Mutations at an antibody interface with a molybdopterin synthase subunit

The target is the molybdopterin synthase sulfur carrier subunit from Alphaproteobacteria: MKLVYFASVREAIGLSSEEFDVPQDACTVGDLVVRISARSEDHARALHDLPRLRFALDQNMATADTPLLGAQELAIFPPVTGG

The starting design is an antibody Fv with a heavy and a light chain: VH: EVQLVESGGGLVQPGGSLRLSCAASGFTFRYSYMNWVRQAPGKGLEWVGEIKSKANSYTTHYAESVKGRFTISRDDSKNSLYLQMNSLKTEDTAVYYCARIDLTYENPFSSGWGFDPWGQGTTVTVSS VL: DIVMTQTPLSLSVTPGQPASISCKSSQSLLNEYGGNDLNWVLQKPGQSPQRLIYEVSKRDSGVPDRFSGSGSGTDFTLKISRVEAEDVGVYYCMQLVSLTTFGQGTKLEIK

Folding the sequences together gives this model.
Amino acid sequence: MKLVYFASVREAIGLSSEEFDVPQDACTVGDLVVRISARSEDHARALHDLPRLRFALDQNMATADTPLLGAQELAIFPPVTGG
Amino acid sequence: EVQLVESGGGLVQPGGSLRLSCAASGFTFRYSYMNWVRQAPGKGLEWVGEIKSKANSYTTHYAESVKGRFTISRDDSKNSLYLQMNSLKTEDTAVYYCARIDLTYENPFSSGWGFDPWGQGTTVTVSS
Amino acid sequence: DIVMTQTPLSLSVTPGQPASISCKSSQSLLNEYGGNDLNWVLQKPGQSPQRLIYEVSKRDSGVPDRFSGSGSGTDFTLKISRVEAEDVGVYYCMQLVSLTTFGQGTKLEIK
């Protein structure tokens, strides 16, 4: 799966995107994010507050509860300010 | 529907112990941060403590007034939050609410961060 | 701890008239994303608390548009443009920037 990072998440991780092998036991976006956060200390800091994060799965807005269902891309970004 | 239901309140003597439960339904409990808030008779709301998710190693924080006497725990397999209250004092007499940090935003232009929902509360009376 | 100070602590309003509640924090409530972690909570008589406003000005689902929130940093305001009998209760501001703390509450009564 392709991971795409925006704004402060991209800055903290130091990458705009990366490939990630989805574990067989990861069923939802939240399950996957927990596994991504274990990749490095930078990932852990960027992804620590799961409830504050925003997601898009194959360009559709998603939540931590959203099933992965063989999706190919997950975007992770912070709350948008000024909204 | 998203729902929180507290239970386990009752009458207990000073120095006693009591365990409260909060049953969660309608959302993915294991990602949520959970909180306890209490309200003494005729008084305002007082935060008791929080427990974060497994991703945060279930880190807990407590109000100074309960630190060392109260322990928050959770069982993600049972969608349940707990408050173990030891060495109870008359000042601990209150209605105890559980509350969830809202996990989901339907609007990506919002940074909503707050307690939603709240449970109905369970009453603890500490009296001789 | 961040101290939250509400004024007034009690408010008696004739139906149809406006009401305004001030909430001041001892420290900025600005989060790392540029928003403010300030909520308004209403507790109606005999009920549990319920979220009314989140992120300073966002009305929760089902909250009438006569409720509006404003402010930033340390100074926040809740306004009710035309008070109705169902608005009776205690209003709390609360912060979630550093742990959680509540204001003292403002009791709204109908005159």
């Amino acid at each position: 799966m392709k991971l795409v990072y925006f704004a402060s998440v991209r800055e903290a991780i130091g990458l705009s995107s990366e490939e990630f092998d989805v574990p067989q036991d990861a069923c939802t976006v939240g399950d996957l994010v927990v596994r991504i956060s274990a990749r490095s200390e930078d990932h852990a800091r960027a992804l620590h507050d799961l409830p504050r994060l925003r997601f898009a799965l194959d360009q559709n807005m998603a939540t931590a509860d959203t099933p992965l269902l063989g999706a190919q891309e997950l975007a992770i970004f912070p709350p948008v300010t000024g909204g | 529907e998203v729902q929180l239901v507290e239970s386990g309140g009752g009458l207990v003597q000073p120095g006693g112990s009591l365990r409260l439960s909060c049953a969660a339904s309608g959302f993915t409990f294991r990602y949520s941060y959970m909180n306890w808030v209490r309200q003494a008779p005729g008084k305002g709301l007082e935060w008791v403590g929080e427990i974060k998710s497994k991703a945060n190693s279930y880190t807990t924080h407590y109000a100074e007034s309960v630190k060392g006497r109260f322990t928050i725990s959770r069982d993600d397999s049972k969608n349940s939050l707990y408050l173990q209250m030891n060495s109870l004092k008359t000042e601990d007499t209150a209605v105890y609410y559980c509350a969830r940090i809202d996990l989901t935003y339907e609007n990506p232009f919002s940074s909503g961060w707050g307690f939603d929902p709240w449970g109905q509360g369970t009453t603890v009376t500490v009296s001789s | 701890d961040i101290v939250m100070t509400q004024t007034p602590l009690s408010l008696s309003v004739t139906p149809g008239q406006p009401a305004s509640i001030s909430c001041k924090s001892s420290q900025s409530l600005l989060n790392e994303y540029g928003g403010n972690d300030l909520n308004w909570v209403l507790q109606k008589p005999g009920q549990s608390p319920q979220r009314l406003i989140y992120e300073v000005s966002k009305r929760d689902s089902g909250v009438p548009d006569r409720f509006s929130g404003s402010g930033s940093g340390t100074d926040f305001t809740l306004k009710i443009s035309r008070v109705e009998a169902e608005d009776v209760g205690v209003y709390y501001c609360m912060q979630l920037v550093s742990l959680t703390t509540f204001g003292q509450g403002t009791k709204l009564e109908i005159k």

The site spans helical target residues, including Asp31, Val34, His48, Leu50, Pro51 and Arg52, the strand residues Arg54 and Phe77, and loops bearing Asp49, Asp65 and Pro78 to Thr81. Numbering is sequential along each chain and follows no antibody scheme. All structures and binding effects described here are computed, and none is measured. Each variant is made from, and compared with, the best design so far, called the incumbent.

The first variant carries heavy Y33W, in CDR-H1. The original tyrosine hydrogen-bonds to target Asp49 and the backbone of target His48, and rests against target Pro51. The variant is predicted to bind worse and is set aside. Its position on the target is uncertain, but tryptophan is bulkier and lacks the hydroxyl, so it probably cannot reproduce those bonds.

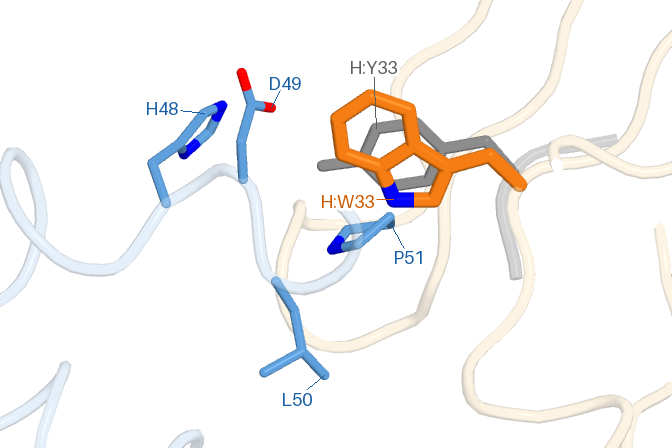
Heavy Y33W is overlaid on the incumbent's pose, with the old side chain in gray, the new one in orange and target His48, Asp49, Leu50 and Pro51 in blue. Each close-up shows one of several predicted models, with close polar atoms joined by dashes; the description keeps to bonds found in a majority of the models.

Heavy G112D replaces a CDR-H3 glycine that only grazes target Arg54. Computed binding is essentially unchanged, and the starting design remains the incumbent. The aspartate also grazes the arginine, forming no salt bridge, while heavy Tyr105 gains a hydrogen bond to the backbone of target Ala62. An opposite charge nearby is apparently not enough without suitable geometry.

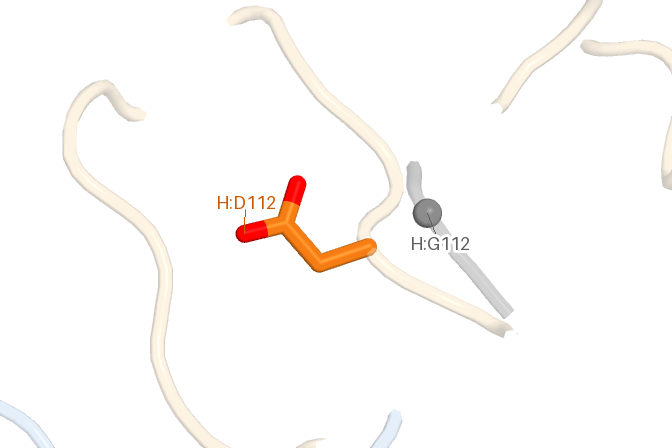
Heavy G112D is shown with no target residue close enough to be drawn.

In CDR-L1, light G35Y alters a glycine in marginal contact with target Thr81. Predicted affinity decreases, so the glycine stays. No reliable complex emerges to explain this, although a large ring may be hard to accommodate where there was no side chain.

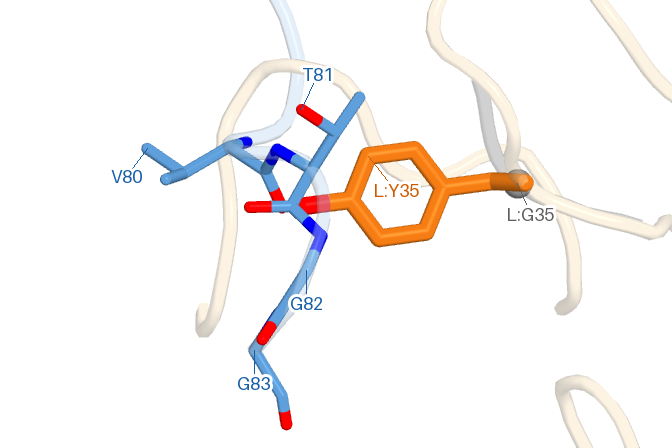
Light G35Y is overlaid on the incumbent's pose beside target Val80, Thr81, Gly82 and Gly83.

Heavy Y31F removes the hydroxyl from a CDR-H1 tyrosine that hydrogen-bonds to target Thr28 and Asp31 and lies against target Gly30, Leu50 and Ala64. The variant is expected to be a stronger binder and becomes the incumbent. Phenylalanine gives up the hydrogen bonds, keeps the packing and also rests on target Asp31. The ring seems to be the useful part, and the hydroxyl's bonds may not repay the cost of removing it from water.

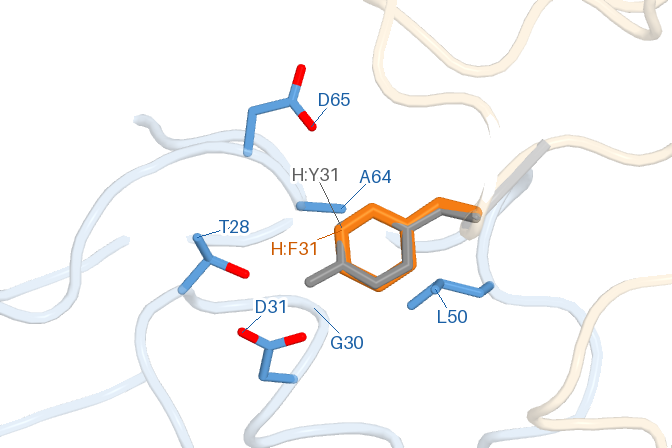
Heavy Y31F is shown among target Thr28, Gly30, Asp31, Leu50, Ala64 and Asp65.

Heavy Y33L returns to the tyrosine that engages target His48, Asp49 and Pro51. Computed binding goes down sharply, and the mutation is dropped. The new contacts cannot be assigned, but leucine offers neither a ring nor a hydroxyl. Together with the tryptophan result, this suggests that the position depends on tyrosine's particular shape and polarity.

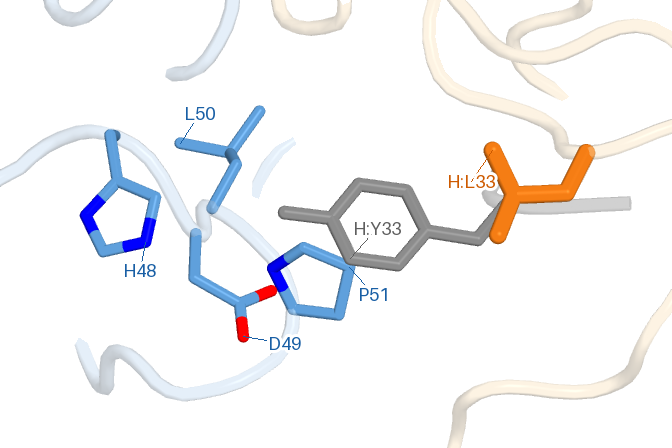
Heavy Y33L is shown with target His48, Asp49, Leu50 and Pro51.

On the other chain, light Y33L replaces a CDR-L1 tyrosine lying against target Arg52, Pro78 and Pro79. This variant is predicted to bind far worse and is not kept. Its bound arrangement is unresolved. A flat aromatic face generally suits proline rings and arginine's planar head, and a branched leucine is probably a poor substitute.

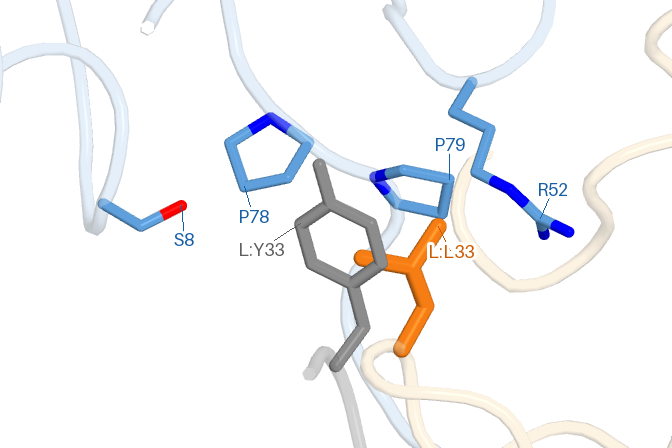
Light Y33L is shown with target Ser8, Arg52, Pro78 and Pro79.

Heavy F31V + light D37W changes the ring that covers target Gly30, Asp31, Leu50 and Ala64, along with a CDR-L1 aspartate salt-bridged to target Arg52. The pair is expected to reduce affinity greatly, leaving the incumbent in place. No dependable pose results. Valine may fill too little space and tryptophan cannot pair charges, but their effects cannot be separated.

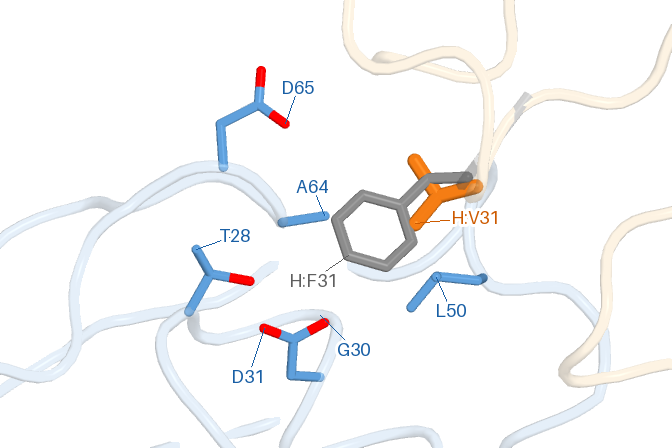
Heavy F31V is overlaid on the incumbent's pose among target Thr28, Gly30, Asp31, Leu50, Ala64 and Asp65.

Heavy Y33L + light D37W replaces both the tyrosine at target His48, Asp49 and Pro51 and the aspartate paired with target Arg52. Predicted affinity decreases steeply, and the variant, which has no well-defined placement, is discarded. Since heavy Y33L alone produces a large predicted loss, the result says little about light D37W.

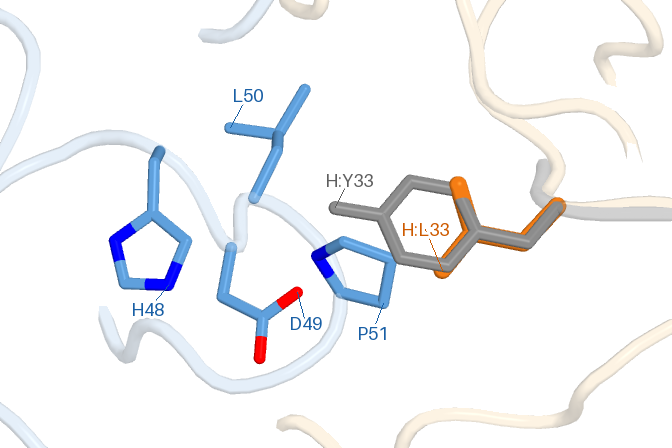
Heavy Y33L, from the double variant, is overlaid on the incumbent's pose near target His48, Asp49, Leu50 and Pro51.

Heavy R30Y + Y105D alters a CDR-H1 arginine salt-bridged to target Asp31 and a CDR-H3 tyrosine that, in this incumbent, skims target Pro51, Leu53, Arg54 and Thr63. A much weaker binder is expected, and neither mutation is retained. The geometry is uncertain. Loss of the charge pair is a plausible cause, though the new aspartate could also contribute.

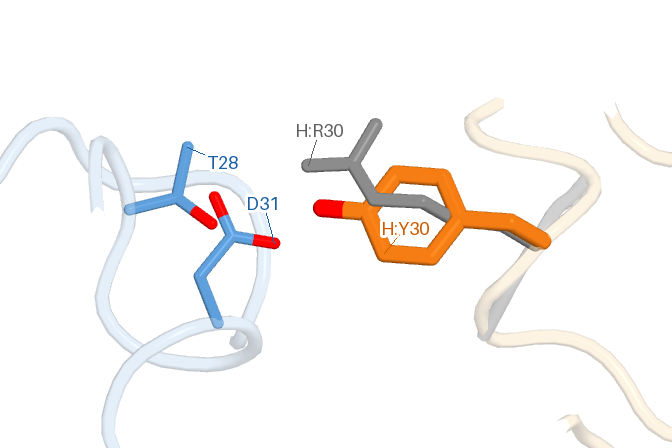
Heavy R30Y is overlaid on the incumbent's pose next to target Thr28 and Asp31.

Heavy N56H + W113E replaces a CDR-H2 asparagine that hydrogen-bonds to the backbone of target His48 and a CDR-H3 tryptophan that covers target Pro51 and Arg52. Computed binding goes far down, so the incumbent stands. Without a trustworthy structure, either mutation could be responsible: histidine may miss the backbone bond, and glutamate, although complementary to arginine in charge, lacks tryptophan's broad surface.

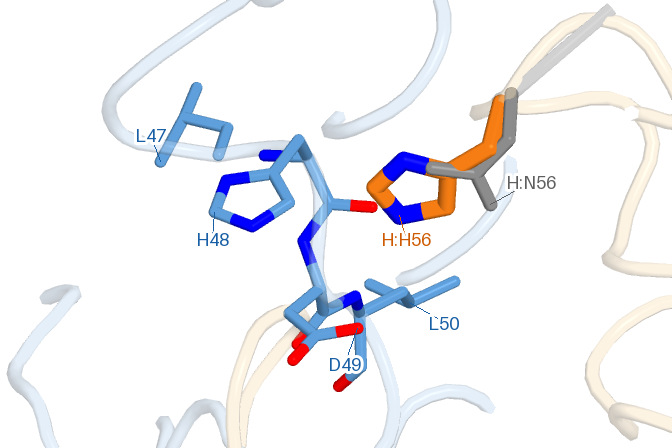
Heavy N56H is overlaid on the incumbent's pose with target Leu47, His48, Asp49 and Leu50.

Light D37E + L96Y concerns two neighbors of target Arg52, the salt-bridging aspartate and a CDR-L3 leucine that just brushes it. The variant is predicted to bind much worse and is rejected. Its contacts remain unclear. Because the charge is conserved, the likelier difficulty is fit, whether from the longer acid, the larger ring or both.

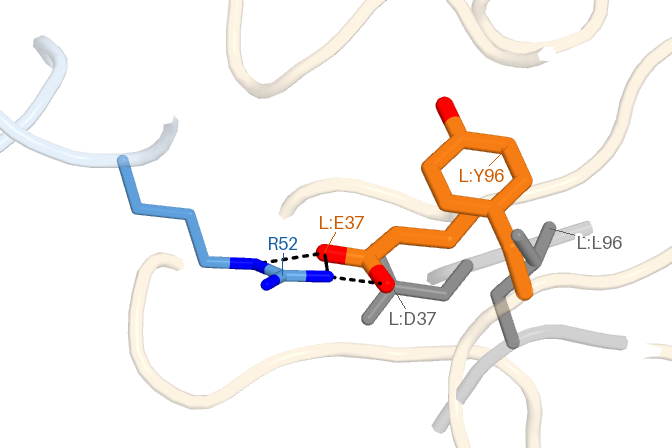
Light D37E + L96Y is shown with target Arg52.

Heavy T28I + R30Y changes a CDR-H1 threonine hydrogen-bonded to target Asp65 and the arginine paired with target Asp31. Predicted affinity decreases greatly, and both original residues stay. The variant cannot be placed with confidence. It presumably leaves these target carboxylates with poorer partners, though neither mutation is isolated here.

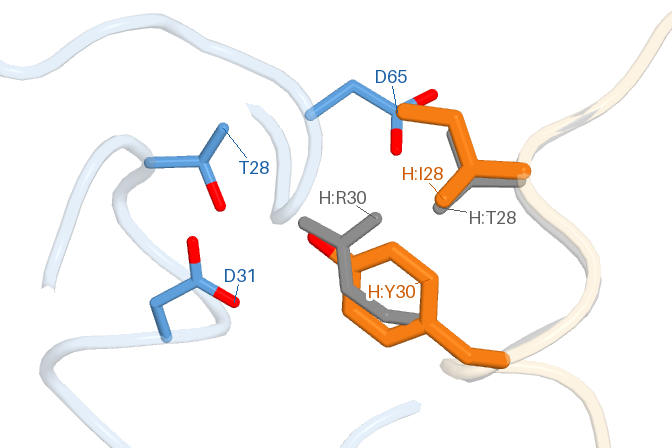
Heavy T28I + R30Y is overlaid on the incumbent's pose beside target Thr28, Asp31 and Asp65.

Heavy L103D puts an acid in place of a CDR-H3 leucine resting on target Pro51. Computed binding goes up by a large margin, making this variant the incumbent. The aspartate forms a salt bridge with target Arg54 and lies against target Arg52. In addition, heavy Pro108 now packs against target Arg54, and heavy Ser111 hydrogen-bonds to target Arg52. Unlike the aspartate tried at heavy position 112, this one pairs with an arginine, which probably helps the whole loop settle onto the basic patch.

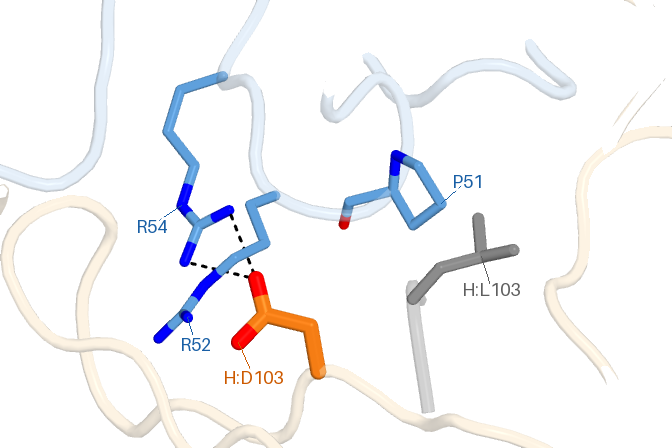
Heavy L103D is shown with target Pro51, Arg52 and Arg54.

Heavy T28Y revisits the threonine that hydrogen-bonds to target Asp65. The mutation is expected to reduce affinity and is not carried forward. Tyrosine leans against the aspartate without making that bond, suggesting that a short, well-placed hydroxyl serves this carboxylate better than added surface does.

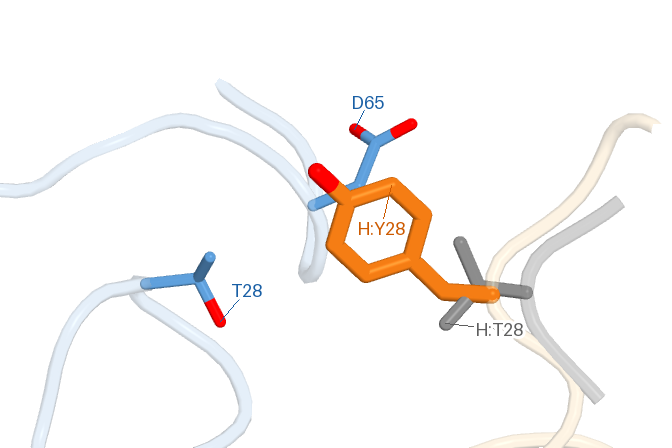
Heavy T28Y is shown with target Thr28 and Asp65.

Light N31W replaces a CDR-L1 asparagine in slight contact with target Arg52. The variant is expected to be a far weaker binder, and the asparagine is kept. Tryptophan finds no lasting contact with the target, and light Tyr33 loses its packing against target Arg52. The effect therefore appears indirect, with the bulky ring disturbing a neighbor.

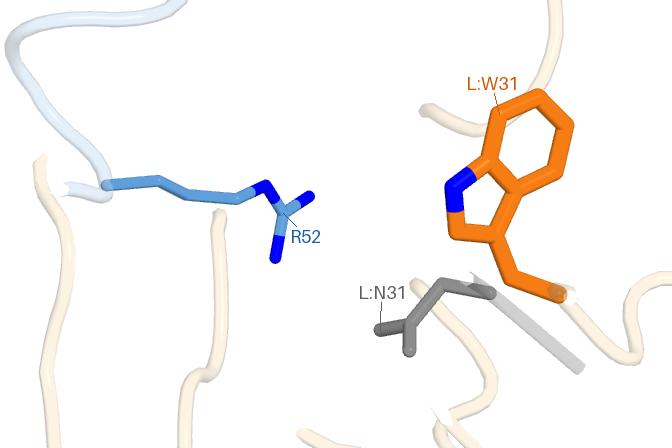
Light N31W is shown with target Arg52.

In CDR-H2, heavy S53L + A55L changes a serine with no consistent target contact and an alanine that scarcely reaches target Val34 and Ser37. Predicted affinity increases, and the variant becomes the incumbent. Heavy Leu53 meets target Pro51 and heavy Leu55 meets target Val34 and Leu50, while heavy Asp103 no longer packs against target Arg52. Greater burial of nonpolar surface is the likely reason, and the credit belongs to the pair.

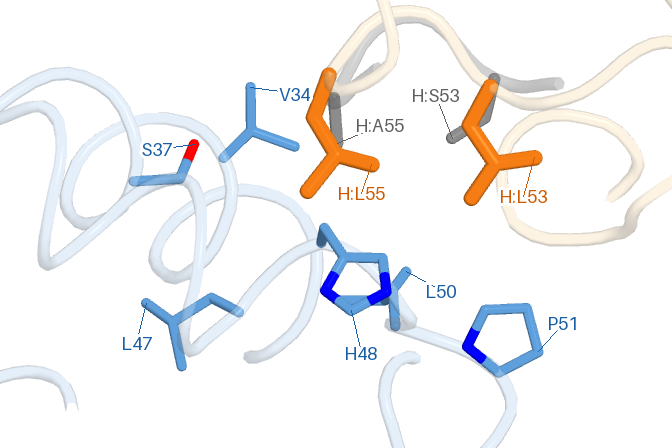
Heavy S53L + A55L is shown with target Val34, Ser37, Leu47, His48, Leu50 and Pro51.

Heavy N56E alters the asparagine bonded to the backbone of target His48. The variant is predicted to bind far worse, so the incumbent is unchanged. The hydrogen bond disappears, and the glutamate sits close to target Asp49, where like charges probably repel.

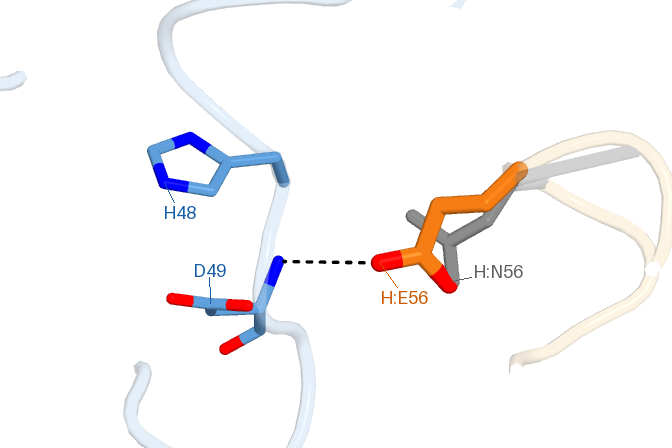
Heavy N56E is shown with target His48 and Asp49.

The best design overall carries heavy Y31F + S53L + A55L + L103D. It is predicted to bind far better than the start, and its interface is modelled with confidence.

Its sequence is: VH: EVQLVESGGGLVQPGGSLRLSCAASGFTFRFSYMNWVRQAPGKGLEWVGEIKLKLNSYTTHYAESVKGRFTISRDDSKNSLYLQMNSLKTEDTAVYYCARIDDTYENPFSSGWGFDPWGQGTTVTVSS VL: DIVMTQTPLSLSVTPGQPASISCKSSQSLLNEYGGNDLNWVLQKPGQSPQRLIYEVSKRDSGVPDRFSGSGSGTDFTLKISRVEAEDVGVYYCMQLVSLTTFGQGTKLEIK

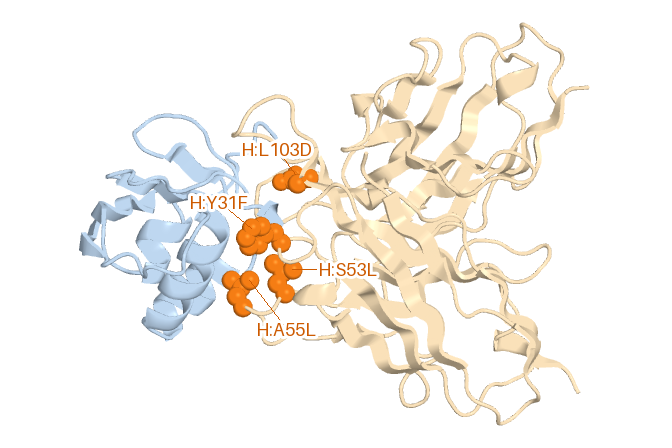
The whole final complex is shown with the target in pale blue, the binder in pale orange and the side chains that differ from the start as orange spheres.

The predictions favor a binder that matches each part of this site in turn. Target Arg52 and Arg54 call for precisely placed acids, supplied by light Asp37 and heavy Asp103, with the rings of light Tyr33 and heavy Trp113 covering target Arg52 and nearby prolines. The nonpolar surface around target Val34, Leu50, Pro51 and Ala64 suits heavy Phe31 and the paired leucines at heavy positions 53 and 55. Polar partners are favored elsewhere: heavy Tyr33 and Asn56 at target His48 and Asp49, heavy Thr28 at target Asp65, and heavy Arg30 at target Asp31. The case for heavy Arg30, heavy Trp113 and light Asp37 is less direct, since they change only in combination with other residues.

The predictions argue against replacing either chain's Tyr33, adding large rings at light positions 31 and 35 or heavy position 28, and bringing an acid close to target Asp49. Added bulk is favored where it meets nonpolar target surface, and added charge where it can form a salt bridge.